Student: The target is the bacterial ribonuclease VapC: MAAPDGLLDTNILVYAFTTDPRCATAEKLLAKGCLVSVQGLNEFANVAHRKLGMSWSEIGDALTIIRTLCPRILPLDVETHAEAVAQAGRHGLSFYDALVIAAALRANCATLWSEDMQHGRIIDGRLRILNPFAVE

The starting binder is an antibody Fv: VH: QVQLVQSGAEVKKPGASVKVSCKASGYTFTDDLIHWVRQAPGQGLEWMGYIDPETDVTKYNEKFKGKATMTSDTSASTAYMELSSLRSDDTAVYYCAREKNGLPALDYWGQGTTVTVSS VL: DIVMTQSPSTLSASVGDRVTITCKASQSIFSVLAWYQQKPGKAPKLLISDASTLRSGVPSRFSGSGSGTEFTLTISSLQPDDFATYFCQQVLEFPWTFGQGTKLEIK

Structure prediction before any mutation:
Amino acid sequence: MAAPDGLLDTNILVYAFTTDPRCATAEKLLAKGCLVSVQGLNEFANVAHRKLGMSWSEIGDALTIIRTLCPRILPLDVETHAEAVAQAGRHGLSFYDALVIAAALRANCATLWSEDMQHGRIIDGRLRILNPFAVE
Amino acid sequence: QVQLVQSGAEVKKPGASVKVSCKASGYTFTDDLIHWVRQAPGQGLEWMGYIDPETDVTKYNEKFKGKATMTSDTSASTAYMELSSLRSDDTAVYYCAREKNGLPALDYWGQGTTVTVSS
Amino acid sequence: DIVMTQSPSTLSASVGDRVTITCKASQSIFSVLAWYQQKPGKAPKLLISDASTLRSGVPSRFSGSGSGTEFTLTISSLQPDDFATYFCQQVLEFPWTFGQGTKLEIK
């Protein structure tokens, strides 16, 4: 029986490719083989280009590393989109945060790893949001 | 003031069942989780599981699946735990405890309910 | 399951002493750990969440530190009210698990 998996939010992925002190913790989470979503990869590419100044060649290399360490990649589909709308309405979240939550719920994840969402919150009685940097 | 008040001590024979109640006050019952923790005589603490009163979702420690059943009654702001097919090694103090959503910790505890199983 | 191991199991100390209790996790729990105090015949009381966050109403002589697999609870100047049993708990994943406890006794 496999242990329940965790989904990594975009900010975890971004820290793994910076010199920020949070990099070591982010790398540990990638090395665990957590889940990522296509939406998370899309946002990573955007942030890496626009805010980190990475070339598309460097971004391509980084995305290859992410997909190698985290080979289970959750697609976008209409069912996840519909769940995200419900979650956004219920929790007052930005739609992209709600989409990540929806992806995690539909994949039966026990944990969503994110710096930007409320640490310790449990969604629908079964998905826990954890900030791995809560005391850093 | 957040308060959890549990039902009184129980003495039971092997094979019986017992239902412990945990009445919450001082907060919105459906906002937070209720966990159950046991402490056998002279021993440490053991997590049994939780219920989310908003959704009725439960999670059990595998050790207690089939032994414990956790329910809630939102109209009474009360959580329950029923223990079935009691044995002498079920003798313990049983606590309910709140997890404030967004905390991960048990921030308020009931006074405990002693269940004694003897022939 | 994540095993939490406390040391020492029993600690004798005098009022005014600085005491340190250690908790080890069998795998990294990042900083997702709580500390509780339990007096005889009473329910546990939450002291610290997230390894180092002191709960409201808990005296400032209590502090927590650590991350990953090793954590400490420190009482900087022991008071009579502090003689109790202390438990750590990992709250990273279910089943949540406690350390076996450290009994702090008067010398």
């Amino acid at each position: 029986m496999a242990a329940p998996d965790g989904l990594l939010d975009t900010n975890i992925l971004v820290y793994a490719f910076t010199t920020d002190p949070r990099c070591a913790t982010a790398e540990k989470l990638l090395a665990k083989g957590c889940l990522v979503s296509v939406q998370g990869l899309n946002e990573f590419a955007n942030v890496a280009h626009r805010k980190l100044g990475m070339s598309w060649s460097e971004i391509g290399d980084a995305l290859t590393i992410i997909r190698t360490l985290c080979p289970r990649i959750l697609p976008l589909d209409v069912e996840t989109h519909a769940e995200a709308v419900a979650q956004a309405g219920r929790h007052g979240l930005s739609f992209y945060d709600a989409l990540v939550i929806a992806a995690a719920l539909r994949a039966n994840c026990a944990t969503l790893w994110s710096e930007d969402m409320q640490h310790g919150r449990i969604i629908d009685g079964r998905l826990r949001i954890l900030n791995p940097f809560a005391v850093e | 003031q957040v308060q959890l008040v549990q039902s009184g001590a129980e003495v039971k024979k092997p094979g019986a069942s017992v239902k412990v109640s945990c009445k919450a006050s001082g907060y919105t019952f459906t906002d937070d989780l209720i966990h159950w923790v046991r402490q056998a005589p002279g021993q440490g603490l053991e997590w049994m599981g939780y219920i989310d009163p908003e959704t009725d979702v439960t999670k059990y420690n595998e050790k207690f699946k089939g032994k414990a059943t956790m329910t809630s009654d939102t109209s009474a702001s009360t959580a329950y735990m029923e223990l079935s097919s009691l044995r002498s090694d079920d003798t313990a103090v049983y606590y309910c405890a709140r997890e404030k959503n967004g905390l991960p910790a048990l921030d308020y505890w009931g006074q405990g309910t002693t269940v004694t199983v003897s022939s | 399951d994540i095993v939490m191991t406390q040391s020492p199991s029993t600690l004798s100390a005098s009022v005014g002493d600085r005491v340190t209790i250690t908790c080890k996790a069998s795998q990294s729990i990042f900083s997702v750990l709580a500390w509780y105090q339990q007096k005889p015949g009473k329910a546990p009381k939450l002291l610290i969440s997230d390894a180092s966050t002191l709960r409201s109403g808990v005296p400032s002589r209590f502090s927590g530190s650590g991350s990953g697999t090793e954590f400490t609870l420190t009482i900087s100047s022991l008071q009579p009210d502090d003689f109790a049993t202390y438990f750590c708990q990992q709250v990273l994943e279910f089943p949540w698990t406690f350390g076996q406890g450290t009994k702090l006794e008067i010398k």

Where do they meet?

Tutor: The heavy chain covers the target's strands and loops from H119 to R128. The light chain meets the helix bearing target T25, K28 and L29, plus target W113, H119 and V135. Numbering is sequential along each chain. Every structure and binding verdict here is computed, not measured.

Student: What does heavy-chain V57E do to binding?

Tutor: Predicted binding weakens. This CDR-H2 valine only grazes target D124 and G125. Glutamate lies against target G125 and R126 without forming a salt bridge, so its charge may be a burden near acidic D124. Valine stays.

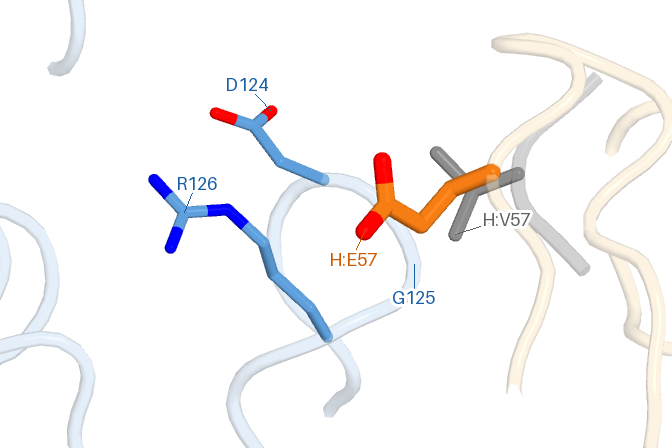
Heavy-chain V57E beside target D124, G125 and R126, with the old side chain gray, the new one orange and target residues blue. The close-ups each come from a single predicted structure, whose polar contacts are dashed; the description keeps to bonds found in a majority of the models.

Student: Is heavy-chain P104Y an upgrade or a downgrade?

Tutor: A large predicted downgrade. The CDR-H3 proline rests on target H119 and G120, whereas tyrosine cannot be placed reliably. It may be too bulky, or the loop may need proline's rigidity.

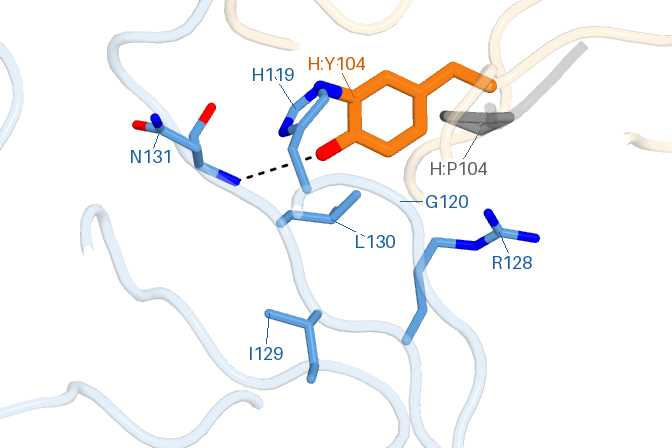
Heavy-chain P104Y with target H119, G120 and R128 through N131.

Student: Does heavy-chain Y50F hurt or help?

Tutor: It hurts modelled binding badly. The CDR-H2 tyrosine hydrogen-bonds to the backbone of target G125; phenylalanine, lacking the hydroxyl, leans on target I122 instead. Heavy-chain D52 also loses its bond to that backbone, and heavy-chain T55 leaves target D124. The hydroxyl probably helps seat the whole loop.

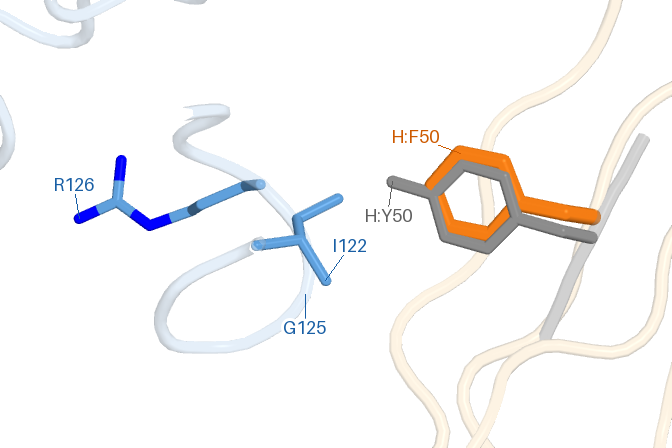
Heavy-chain Y50F with target I122, G125 and R126.

Student: Should we expect heavy-chain G102Y to improve the binder?

Tutor: No, expect a decline. Tyrosine keeps this CDR-H3 glycine's backbone hydrogen bond with target G120, and adds packing and hydrogen bonds with target Q118 and R121. Those contacts don't explain the result; perhaps the loop adopts a shape easier for glycine.

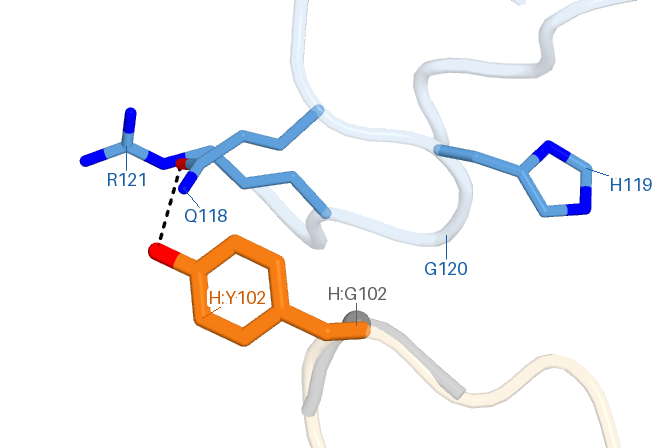
Heavy-chain G102Y with target Q118 through R121.

Student: Quick check on heavy-chain T28D: gain, loss or wash?

Tutor: A predicted wash. Neither residue at this CDR-H1 position has a lasting contact with the target, so the charge probably finds no partner. Threonine stays.

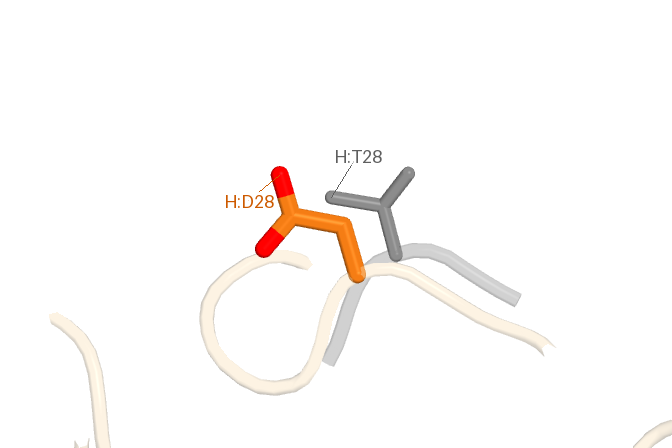
Heavy-chain T28D, with no target residue near enough to draw.

Student: What consequence does heavy-chain N101Q have?

Tutor: Essentially none for computed binding. In CDR-H3, both amides sit against target I122 and hydrogen-bond to its backbone, so the extra length seems tolerated. Asparagine stays.

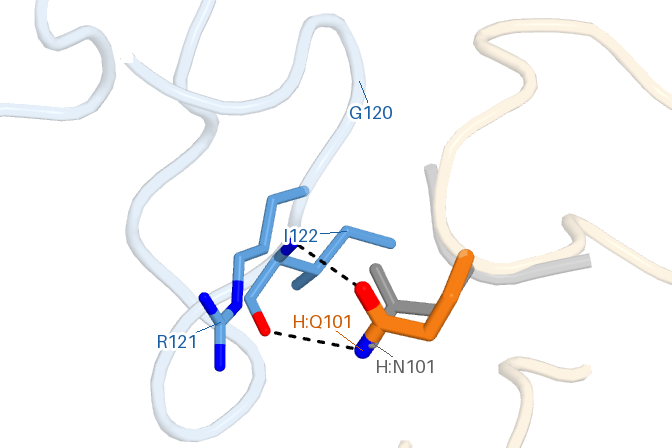
Heavy-chain N101Q with target G120, R121 and I122.

Student: And is heavy-chain N101K an upgrade or a downgrade?

Tutor: A downgrade, by prediction. Lysine still touches target I122 but loses the backbone hydrogen bond. Since glutamine keeps that bond and holds level, the amide is probably what matters.

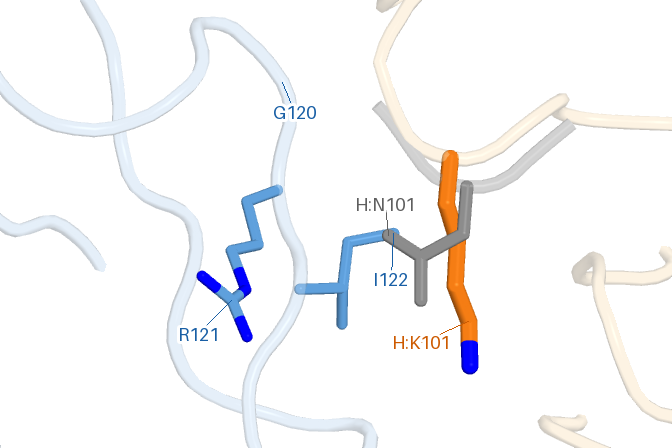
Heavy-chain N101K with target G120, R121 and I122.

Student: Tell me whether light-chain F30I hurts or helps.

Tutor: It is predicted to hurt. The CDR-L1 phenylalanine spans target T25, K28, L29 and W113. Isoleucine touches target W113 and P132 but gives up the helix, and heavy-chain G102 loses its bond with target G120. Bridging helix and strand may take a broad ring. The starting sequence remains the working design.

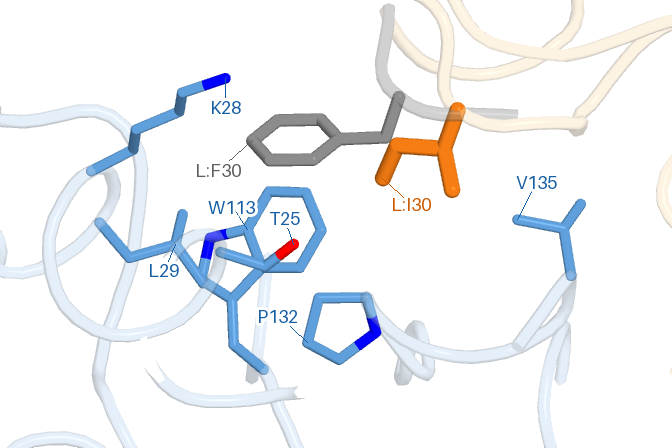
Light-chain F30I with target T25, K28, L29, W113 and P132.

Student: If we introduce light-chain S28E, should the binder improve?

Tutor: Yes, improvement is expected. This CDR-L1 serine has no stable target contact, while glutamate lies along target K28 and forms a salt bridge with it. Longer reach and complementary charge likely account for the gain. This candidate becomes the working design.

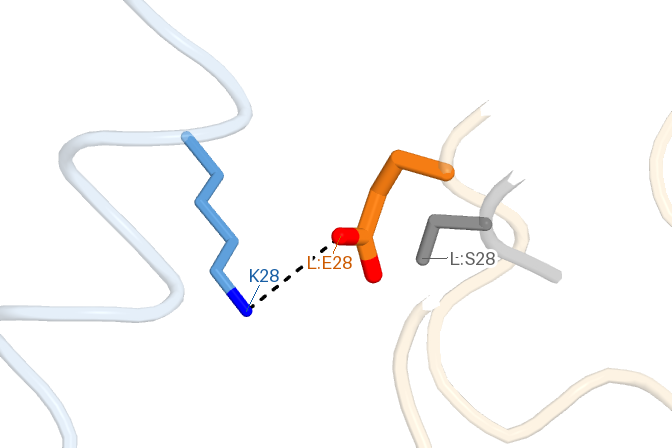
Light-chain S28E with target K28.

Student: Light-chain Q27D: gain, loss or wash?

Tutor: A wash in the predictions. Glutamine makes no consistent contact from this CDR-L1 position, and aspartate merely brushes target K32, apparently too lightly for a useful charge pair. The mutation is left out.

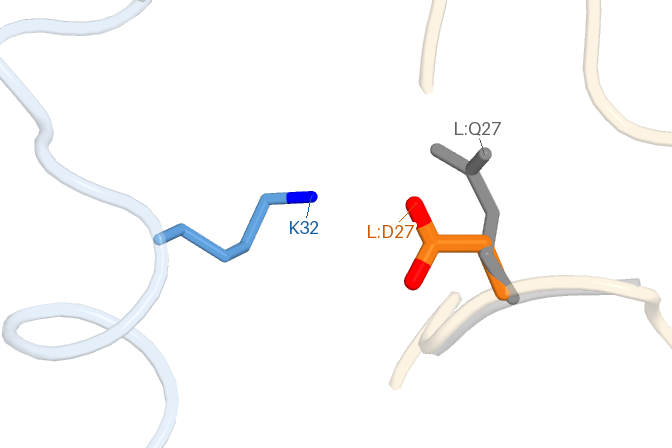
Light-chain Q27D with target K32.

Student: What does heavy-chain N101Q do now that light-chain E28 is present?

Tutor: Predicted binding is again about unchanged. Both amides keep the same packing and backbone hydrogen bond at target I122, and the working design retains asparagine.

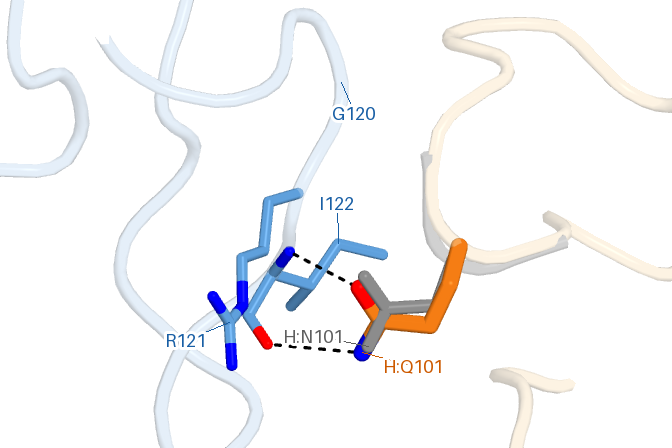
Heavy-chain N101Q beside target G120, R121 and I122.

Student: Is light-chain S31T a step up or down?

Tutor: A sideways move, as modelled. Serine and threonine both touch target V135 from CDR-L1, and the added methyl finds no new partner. Serine stays.

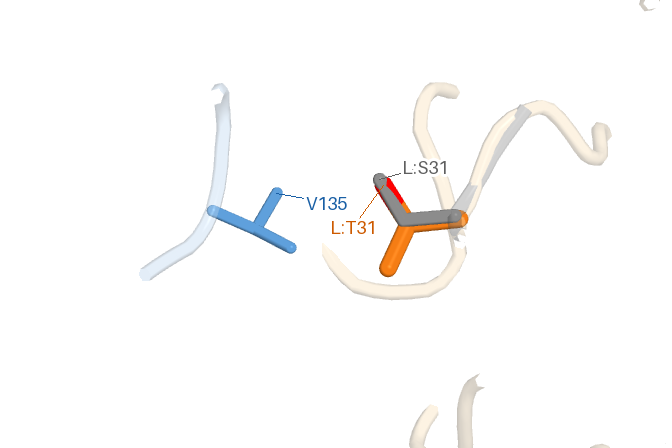
Light-chain S31T with target V135.

Student: Does light-chain L92V hurt or help?

Tutor: It helps predicted binding. Both residues rest against target W113 from CDR-L3, but with valine, light-chain F30 also reaches target P132. The shorter side chain may let that ring settle more closely. The working design takes this mutation too.

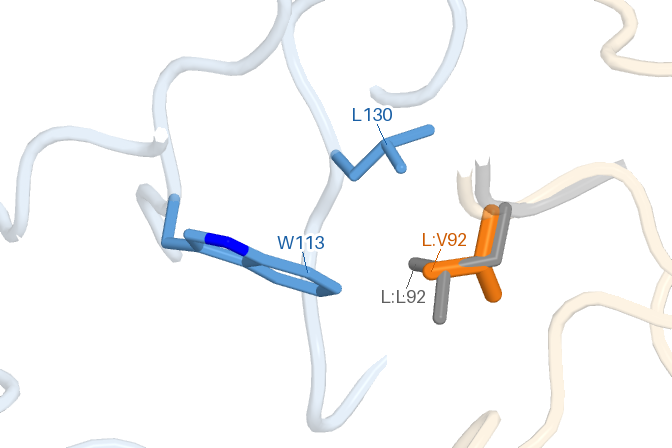
Light-chain L92V with target W113 and L130.

Student: Would you expect heavy-chain E99V to improve things?

Tutor: No, expect a steep decline. This CDR-H3 glutamate touches target I122 and forms a salt bridge with target R128; valine does neither. Heavy-chain P104 also loses target G120 and L130, and light-chain F94 loses target R128. The bridge seems to organize contacts from both chains, and glutamate stays.

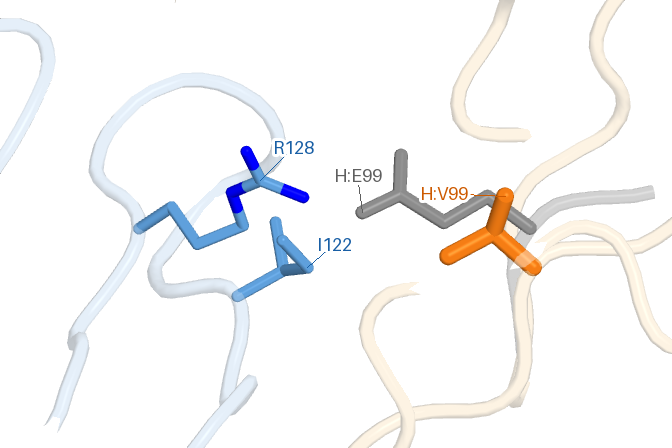
Heavy-chain E99V with target I122 and R128.

Student: Gain, loss or wash for heavy-chain L33F?

Tutor: A large predicted loss. The CDR-H1 leucine sits on target I122. Phenylalanine keeps that contact and extends to target G125, while heavy-chain Y50 stops packing there. The rigid ring may crowd the tyrosine, and this candidate is set aside.

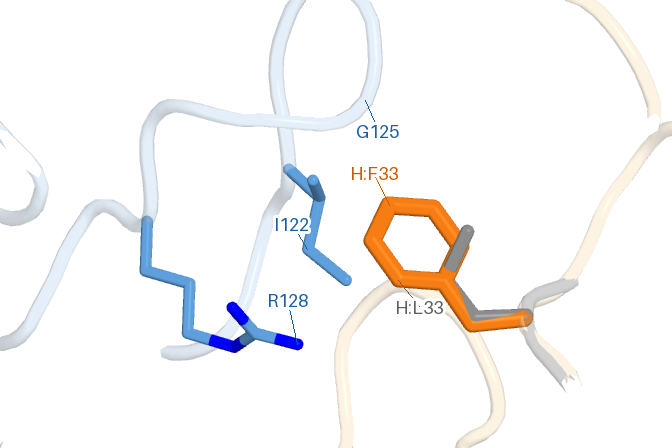
Heavy-chain L33F with target I122, G125 and R128.

Student: How does heavy-chain L33M affect binding?

Tutor: Computed binding hardly changes. Methionine covers target I122 as leucine does. Target R128 gains packing and a hydrogen bond with heavy-chain Y50 but loses light-chain W96, possibly an even trade. A flexible side chain seems to fit where a ring does not. Leucine stays.

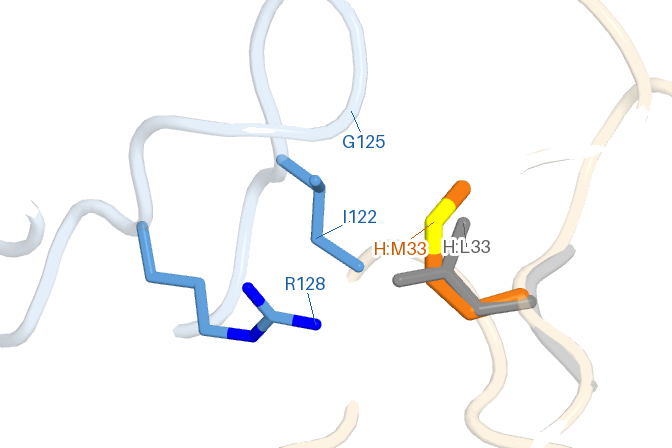
Heavy-chain L33M with target I122, G125 and R128.

Student: Which candidate is best overall?

Tutor: The one carrying light-chain S28E and L92V. Its interface is confidently modelled, and it is predicted to bind far better than the start.

Its sequence is: VH: QVQLVQSGAEVKKPGASVKVSCKASGYTFTDDLIHWVRQAPGQGLEWMGYIDPETDVTKYNEKFKGKATMTSDTSASTAYMELSSLRSDDTAVYYCAREKNGLPALDYWGQGTTVTVSS VL: DIVMTQSPSTLSASVGDRVTITCKASQEIFSVLAWYQQKPGKAPKLLISDASTLRSGVPSRFSGSGSGTEFTLTISSLQPDDFATYFCQQVVEFPWTFGQGTKLEIK

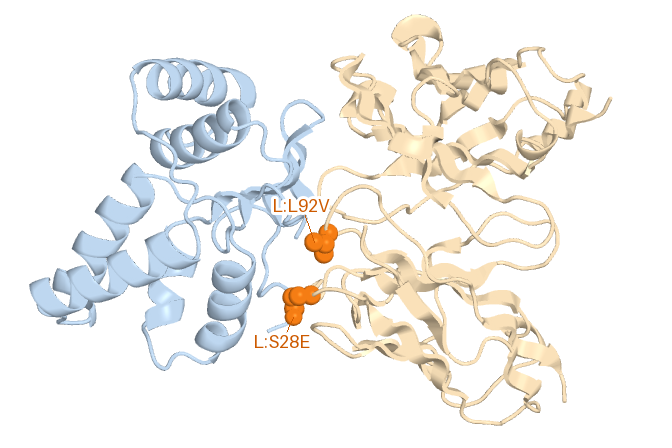
The final complex, with the target pale blue, the binder pale orange and the side chains of light-chain S28E and L92V as orange spheres.

Student: So what does this target want from a binder?

Tutor: On the heavy chain, the predictions favor an acid at 99 facing target R128, and hydrogen bonds to the target's backbone: Y50 and D52 to target G125, an amide at 101 to target I122, and glycine at 102 to target G120. They also favor leucine or methionine at 33 over target I122, and proline at 104.

On the light chain, they favor an aromatic ring at 30 between the target's helix and W113, a compact valine at 92 against that tryptophan, and glutamate at 28 paired with target K28.

They argue against bulky aromatic rings at heavy-chain 33, 102 and 104, and against removing the heavy-chain hydroxyl at 50, acid at 99 or amide at 101. Added acids appear to pay only where they form a salt bridge: those at heavy-chain 28 and light-chain 27 make little difference, and glutamate at heavy-chain 57 weakens predicted binding.